# An antibody against a TraR/DksA family regulator, side chain by side chain

The target was a TraR/DksA family transcriptional regulator from Gammaproteobacteria. Its binding site spanned two long helices and a nearby stretch of loops and shorter helices. The binder was an antibody Fv, with a heavy chain (HC) and a light chain (LC), each numbered sequentially.

Target sequence: MNANDTIREQLQSLAAELQHRLERISAHERHEEGPPSQDFAEQATERENDDVIGALAVDTRHQLGLVRKALERLDAGEYGLCVECGEPIAPARLAALPWAQLCVKCAAQREKR

Starting Fv: VH: EVQLVESGGGLVQPGGSLRLSCAASGFPFDLYAMSWVRQAPGKGLEWVSVIIDEDDTDYADSVKGRFTISRHNSKNTLYLQMNSLRAEDTAVYYCARIDFGESVWGQGTTVTVSS VL: DIVMTQSPSFLSASVGDRVTITCRASQGISILTVAWYQQKPGKAPKLLIYATALLHSGVPSRFSGSGSGTEFTLTISSLQPEDFATYYCQQTDSELRLTFGQGTKLEIK

In silico complex, binder last:
């Protein structure tokens, strides 16, 4: 099994975990445990929890997007190239952060904006 | 098998210098970032330094300016040059490869800085 | 600079107990970068969990992890005698700097 096969397996496992997390978050957002409480204080608490759950869903979708993009780039033979400048991303960075899309230089420039 | 073996620890006086080595085997050394992590007696783990390639290194604030990480990829060897040593640098020093979903650690080498 | 703070620092429990160790980051961090390590006396640390919840190969299923944002947990569902150890949370940032929590020493009664 070559290095890309190992990275692919890691990213696939990660995508599955993030998808499971997103499905649990989505089920909670739909209130699949029942209708909202009739008690005013409980309704306020439920709305605060829904706001927190909503933020977690956005974050989880973002992270899943990064992982899926990396998998697409593996399939396309573009994995390991900076999406902005086309230069190689250091292999050691990809071993530690398999979802990385930018080289250090381009990442720093994007943060200046 | 993947293996990391540290050497070069010992007793040294404050203000002294010491060079640690880590021999790596069983993996393509040049494709991985390497770290030094230390542990003072009875204390927790403290990251010391990382090297991504020969020109891409970083250090904990507590050692910046005194310690230098380097690597010799054709010899599969990681180094830590420690200068201006202090009593608080006394620790077991681990060589580590920490990547996504995997970690490889040596058994550590002991550095004692005693006045 | 991210600080990881574990609680409790010391925990005593019996075989069969459910144990939870909490790690709090000084700012929000990605679940992708959070790991947990076990260290027994005189030994190097051993990876238990990575990406917050994924078990490293060979780690028993009684270990689990969860969390997001600033709060992460390691749970041992039924404590075994071999689980006597010190546990560390760890985070890797985008520049490959590592940050460890201060550790939680777990003693078995």
């Amino acid at each position: 099994m070559n290095a890309n096969d190992t990275i692919r397996e890691q990213l696939q496992s990660l995508a599955a975990e993030l998808q499971h997390r997103l499905e649990r978050i989505s089920a909670h957002e739909r209130h699949e445990e029942g209708p909202p409480s009739q008690d005013f204080a409980e309704q306020a608490t439920e709305r605060e929890n829904d706001d927190v759950i909503g933020a977690l869903a956005v974050d989880t979708r973002h992270q899943l997007g990064l992982v899926r993009k990396a998998l697409e780039r593996l399939d396309a033979g573009e994995y390991g190239l900076c999406v902005e400048c086309g230069e190689p991303i250091a292999p050691a960075r990809l071993a530690a952060l398999p979802w990385a899309q930018l080289c250090v230089k381009c990442a720093a420039q994007r943060e200046k904006r | 098998e993947v293996q990391l073996v540290e050497s070069g620890g010992g007793l040294v006086q404050p203000g002294g210098s010491l060079r640690l080595s880590c021999a790596a085997s069983g993996f393509p050394f040049d494709l991985y970032a390497m770290s030094w992590v230390r542990q003072a007696p009875g204390k927790g783990l403290e990251w010391v330094s990382v090297i991504i390639d020969e020109d891409d290194t970083d250090y904990a604030d507590s050692v910046k300016g005194r310690f230098t990480i380097s690597r010799h990829n054709s010899k599969n060897t990681l180094y830590l040059q420690m200068n201006s040593l202090r009593a608080e640098d006394t620790a077991v020093y681990y060589c580590a490869r920490i990547d996504f979903g995997e970690s490889v650690w040596g058994q550590g080498t002991t550095v004692t800085v005693s006045s | 600079d991210i600080v990881m703070t574990q609680s409790p620092s010391f925990l005593s429990a019996s075989v069969g107990d459910r144990v939870t160790i909490t790690c709090r980051a000084s700012q929000g961090i990605s679940i992708l970068t959070v790991a947990w390590y076990q260290q027994k006396p005189g030994k190097a640390p051993k990876l238990l969990i990575y990406a917050t919840a994924l078990l490293h190969s060979g780690v028993p299923s009684r270990f689990s992890g969860s969390g997001s944002g600033t709060e992460f947990t390691l749970t041992i569902s039924s404590l075994q005698p071999e689980d006597f150890a010190t546990y560390y949370c760890q985070q890797t940032d985008s520049e490959l700097r590592l940050t460890f929590g201060q550790g939680t020493k777990l003693e078995i009664k």

Every structure and outcome here came from a model's predictions, with no experimental check. A script chose the substitutions, and each variant was compared with the parent, the best design up to that point.

## The hydrophobic centre and its rim

The first variant combined HC Leu31Phe, HC Phe100Asp and LC Leu96Thr, and was far less likely to bind, by the model. It could not be placed reliably on the target. In the parent, HC Leu31 had touched the target's Pro91, HC Phe100 had nestled among Gln10, Leu14, Pro98 and Trp99, and LC Leu96 had covered Ala96 and Leu97. Putting a charge into such oily surroundings was plausibly costly, though any of the substitutions could have contributed.

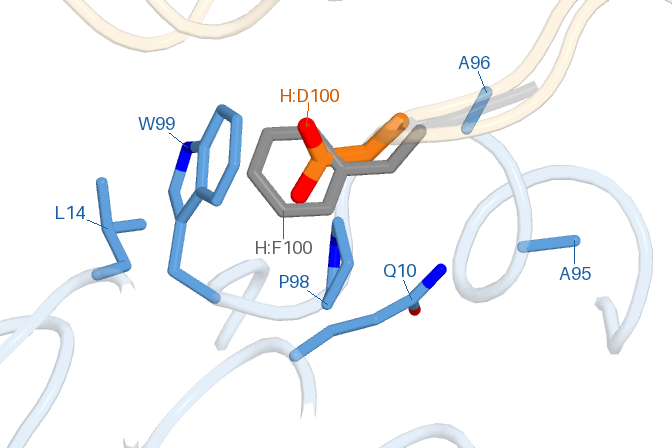
HC Phe100Asp, overlaid on the parent's pose near target Leu14, Pro98 and Trp99, with the old side chain gray, the new one orange and target residues blue. Throughout, dashed lines are the polar contacts of just the one model drawn; the discussion ignores those that don't recur across predictions.

LC Ser30Val with LC Leu32Phe gave a much poorer predicted binder. Position 30 only grazed the target's Gln63, before and after. The phenylalanine kept the leucine's contacts with target Leu14, Gln63 and Trp99 and added Leu18 and Val67, so the contacts did not explain the decline.

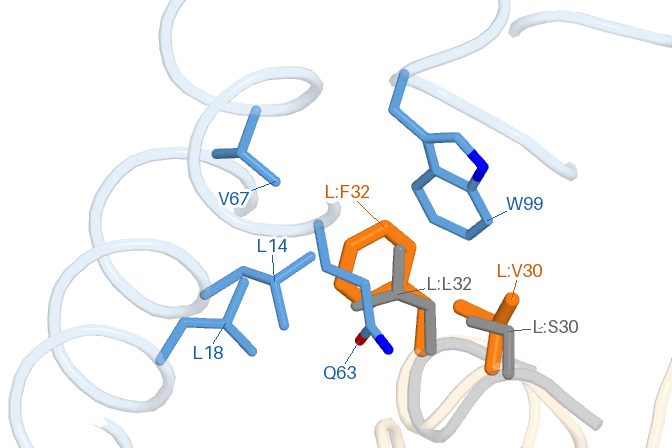
LC Leu32Phe and Ser30Val beside target Leu14, Leu18, Gln63, Val67 and Trp99.

Pairing HC Leu31Asn with LC Ala53Ser made the design more likely to bind, by the model. The asparagine stayed against the target's Pro91, and its backbone now hydrogen-bonded to that of Ala92. The serine turned a faint contact with target Glu17 into a hydrogen bond, which alanine's methyl group cannot make. Either gain may have helped, and this variant became the parent.

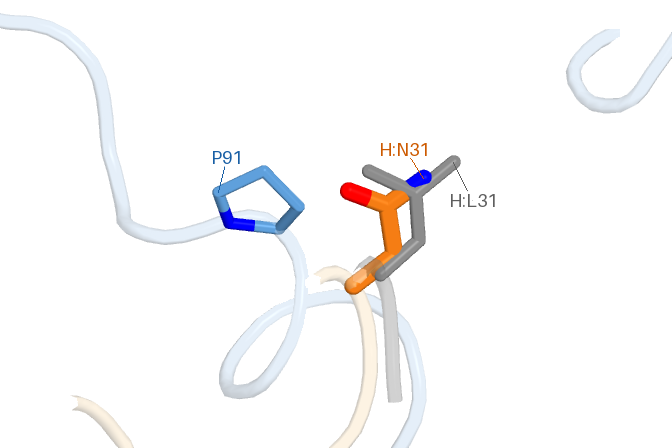
HC Leu31Asn next to target Pro91.

## The light chain against the long helices

HC Asp99Leu and LC Leu32Tyr together produced a far poorer predicted binder. HC position 99 rested on the target's Ala95 either way. The tyrosine held on to target Gln63 and Trp99 but lost Leu14 and Val67, and nearby LC Ser30 lost a hydrogen bond to Gln63. A rigid ring may have fitted here less well than a branched leucine.

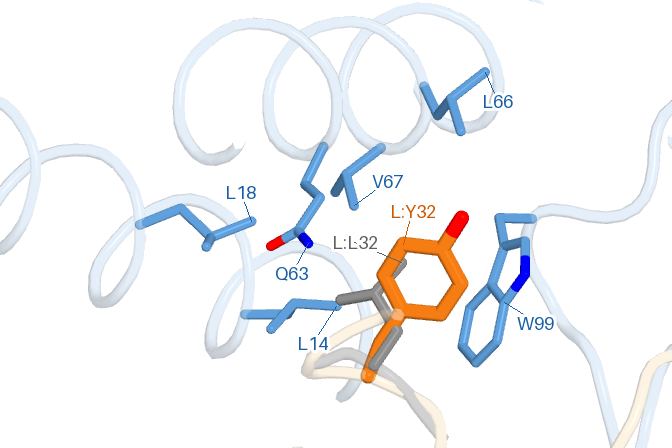
LC Leu32Tyr among target Leu14, Gln63, Val67 and Trp99.

When HC Asn31Val accompanied LC Leu32Tyr, the variant was much less likely to bind, by the model. No dependable complex emerged, so it was unclear what became of HC position 31's contacts with target Pro91 and Ala92, or of the hydrophobic cluster around LC position 32.

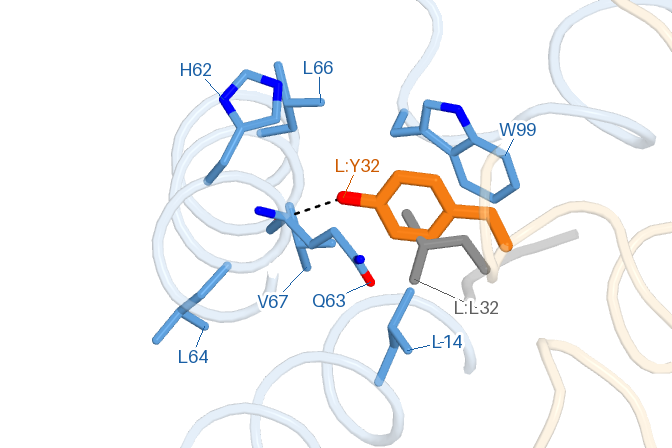
LC Leu32Tyr with target Leu14, Gln63, Val67 and Trp99.

LC Ile31Glu plus LC Leu54Met yielded a better predicted binder. The isoleucine had leaned on the target's Leu18 and Gln63. Glutamate kept Leu18 while forming a salt bridge with Arg21 and a hydrogen bond to Thr60, probably suiting a spot where hydrophobic and polar surfaces meet. The methionine kept target Glu17 and exchanged Leu14 for Ser13, while LC Leu32 gained contact with Leu18. Both substitutions were carried forward, with their separate effects unknown.

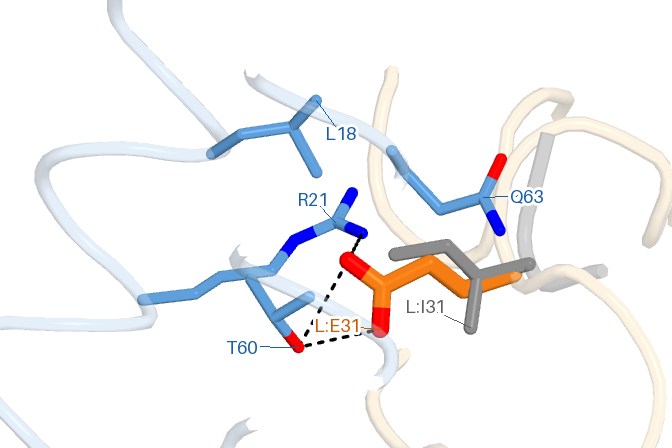
LC Ile31Glu near target Leu18, Arg21, Thr60 and Gln63.

## Around the target's Ala95, Ala96 and Leu97

The combination of HC Tyr32Val, LC Ala51Trp and LC Leu96Tyr was a far poorer predicted binder, and its placement was uncertain. The substitutions removed a ring from the target's Ala95, added bulk where an alanine had skimmed Leu14, and replaced the leucine over Ala96 and Leu97. Crowding was one possible cause.

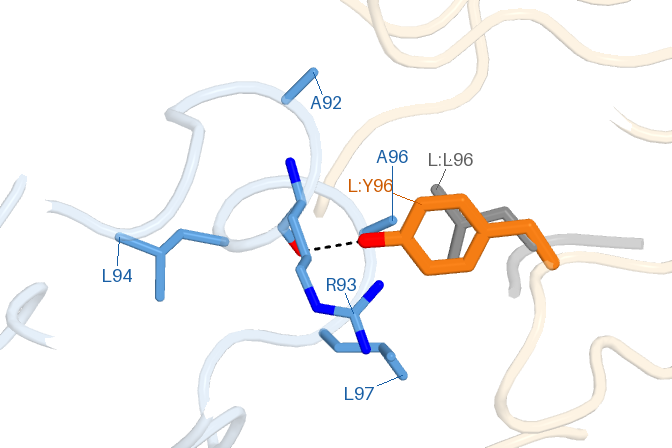
LC Leu96Tyr near target Arg93, Ala96 and Leu97.

With HC Tyr32Lys, HC Ile98Leu and LC Leu96Arg, the design was far less likely to bind, by the model. The lysine only brushed the target's Ala92 and Ala95, and the arginine left Ala96 and Leu97 for a glancing contact with Val104. HC position 98 had no stable target contact in either form. LC Glu95 reached Leu97 and formed a salt bridge with Arg93, but LC Ser94 lost its backbone hydrogen bond to that arginine. Charged side chains seemed poor covers for this nonpolar patch.

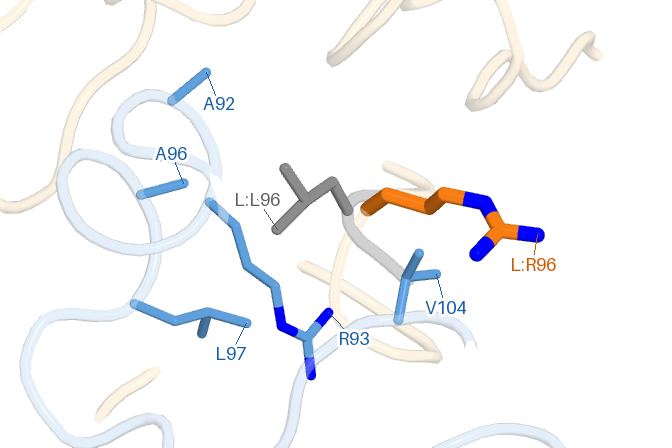
LC Leu96Arg with target Arg93, Ala96, Leu97 and Val104.

HC Asp56Ser and HC Gly101Ser left the design about as likely to bind, by the model. Position 56 gave up a faint contact with the target's Val104, while the serine at 101 supplied a hydrogen bond to Gln10 that glycine had lacked. The parent stayed in place.

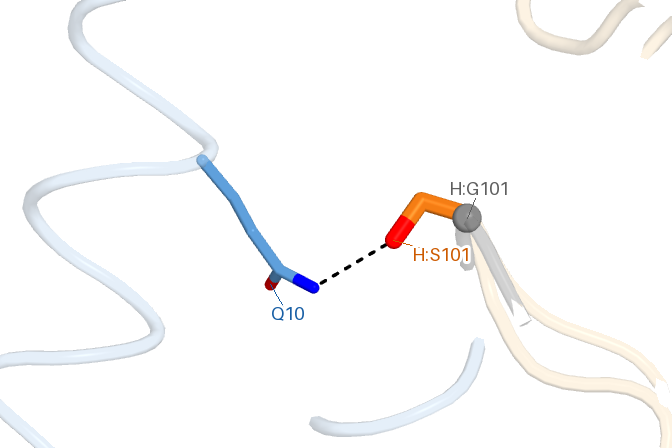
HC Gly101Ser beside target Gln10.

A much poorer predicted binder came from HC Asp99Glu with LC Leu96Ser. The glutamate lay against the target's Ala95, as the aspartate had. The serine, however, scarcely reached Ala96 and lost Leu97, suggesting that a small polar group could not replace leucine's hydrophobic surface.

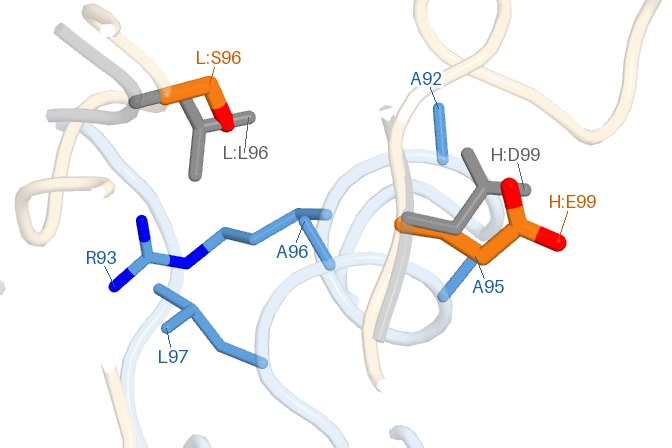
LC Leu96Ser and HC Asp99Glu near target Ala95, Ala96 and Leu97.

## The Arg21 edge and the Trp99 patch

LC Glu31His, Thr52Tyr and Leu96Arg made the variant much less likely to bind, by the model. Histidine abandoned the target's Leu18, Arg21 and Thr60, instead touching Asp59 and hydrogen-bonding to Gln63. The tyrosine turned a marginal contact with Arg21 into close packing and a hydrogen bond, while the new arginine found no lasting partner.

LC Glu95 again engaged target Arg93 and Leu97, but LC Ser30, Leu32 and Ser53 lost their links to Gln63, Leu18 and Glu17, respectively. The gains apparently could not offset such widespread losses.

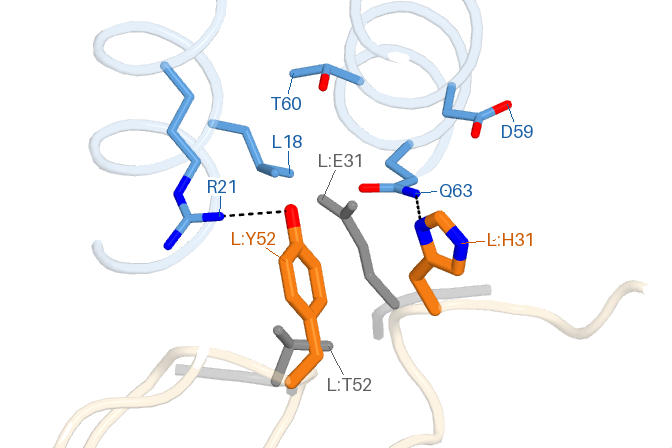
LC Glu31His and Thr52Tyr near target Leu18, Arg21, Asp59, Thr60 and Gln63.

The variant carrying HC Asp99Val, HC Phe100Asn and LC Glu31His was a far poorer predicted binder. Valine touched the target's Ala96 as well as Ala95. Asparagine preserved the backbone hydrogen bond to Ala95 and the contacts with Pro98 and Trp99, but lost Gln10 and Leu14. Histidine sat against Leu18 and Gln63 without the bonds to Arg21 and Thr60, and LC Leu32 slipped off Leu14. Both the thinner hydrophobic cover and the missing salt bridge may have mattered.

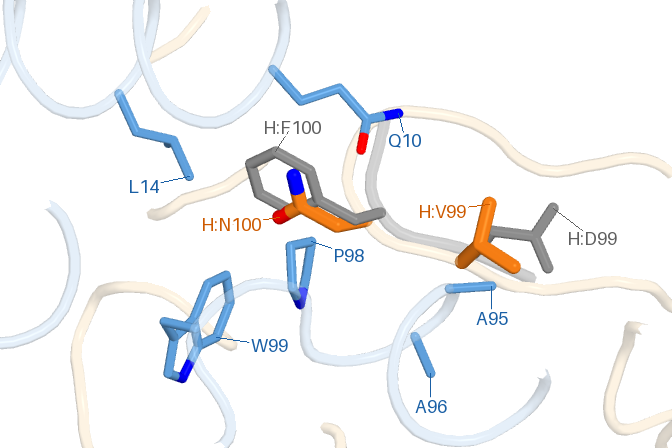
HC Phe100Asn and Asp99Val with target Gln10, Leu14, Ala95, Pro98 and Trp99.

HC Phe100Leu with LC Ser30Tyr was neither a better nor a poorer predicted binder to any clear degree, and the parent was kept. Leucine reproduced the phenylalanine's contacts and added a backbone hydrogen bond to the target's Gln10, implying that an aromatic ring was dispensable. The tyrosine lay against target His62 and Gln63, with its hydrogen bond going to His62 where serine's had gone to Gln63. The backbones of LC Glu31 and Leu32 now bonded to Gln63.

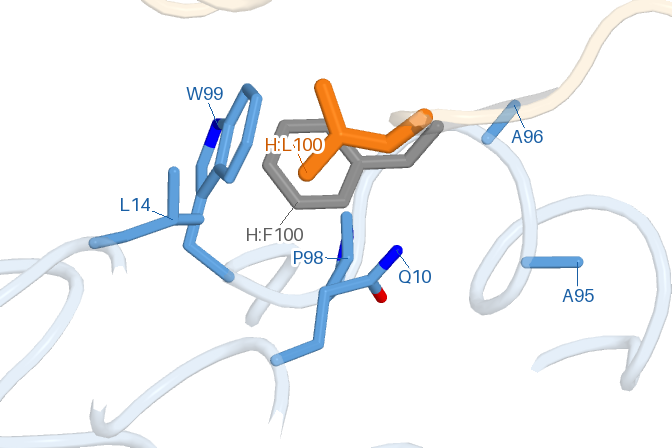
HC Phe100Leu among target Gln10, Leu14, Pro98 and Trp99.

Combining LC Leu32Tyr with LC Thr52Ser left the design far less likely to bind, by the model. The tyrosine kept all the leucine's partners, added the target's Val67 and hydrogen-bonded to the Gln63 backbone. Position 52 lost its slight contact with Arg21, and LC Ser30 and Ser53 lost their hydrogen bonds to Gln63 and Glu17. The ring may have been accommodated at its neighbours' expense.

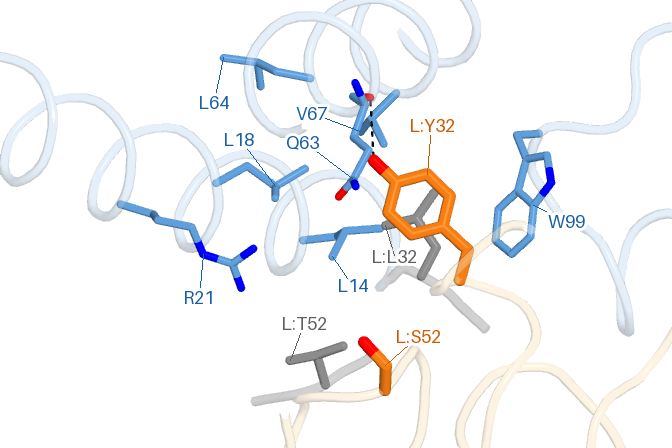
LC Leu32Tyr and Thr52Ser near target Leu14, Arg21, Gln63, Val67 and Trp99.

## The third loops of both chains

HC Phe100Leu, HC Gly101Ser and LC Glu95Leu gave a better predicted binder. HC Leu100 lost the target's Leu14 but kept Gln10, Pro98, Trp99 and the backbone bond to Ala95, and HC Ser101 hydrogen-bonded to Gln10. LC Glu95 had sat near the like-charged target Glu111, whereas leucine settled against Ala107, Ala108 and Glu111. HC Ile52 and Asp56 also closed onto Val104.

Both HC substitutions had appeared in variants with little net change, so relief of charge repulsion at LC position 95 was a plausible explanation, though it was never isolated.

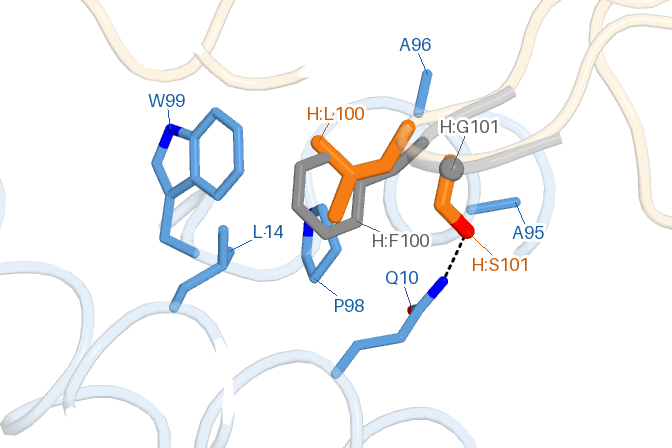
HC Phe100Leu and Gly101Ser beside target Gln10, Leu14, Ala95, Pro98 and Trp99.

## What the target wanted

That variant was the best overall, a far better predicted binder than the starting Fv, with a confidently modelled interface. It carried HC Leu31Asn, Phe100Leu and Gly101Ser, plus LC Ile31Glu, Ala53Ser, Leu54Met and Glu95Leu.

Final Fv: VH: EVQLVESGGGLVQPGGSLRLSCAASGFPFDNYAMSWVRQAPGKGLEWVSVIIDEDDTDYADSVKGRFTISRHNSKNTLYLQMNSLRAEDTAVYYCARIDLSESVWGQGTTVTVSS VL: DIVMTQSPSFLSASVGDRVTITCRASQGISELTVAWYQQKPGKAPKLLIYATSMLHSGVPSRFSGSGSGTEFTLTISSLQPEDFATYYCQQTDSLLRLTFGQGTKLEIK

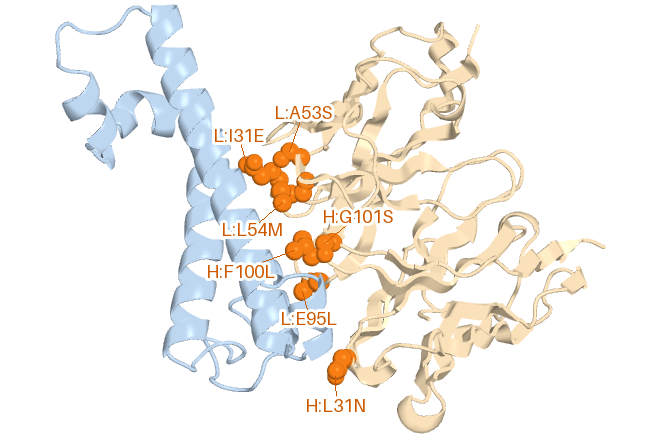
The final complex, with the target pale blue, the binder pale orange and side chains that differ from the start as orange spheres.

The predictions favored a hydrophobic centre: leucine or phenylalanine at HC 100 against the target's Pro98 and Trp99, leucine at LC 32 between Leu14 and Trp99, and leucine at LC 96 over Ala96 and Leu97. HC Tyr32 covered the target's Ala95, and leucine at LC 95 suited the surface by Ala107 and Ala108.

Around the rim, they favored matched polar groups, with LC Glu31 facing the target's Arg21 and Thr60, LC Ser53 facing Glu17, and HC Asn31 beside Pro91 and Ala92.

The predictions argued against aromatic rings at LC 32, aspartate or asparagine at HC 100, histidine at LC 31, and the replacements tried for LC Leu96, HC Tyr32 and HC Asp99. Because substitutions always came in groups, these were patterns across variants, and no single one was shown to be responsible.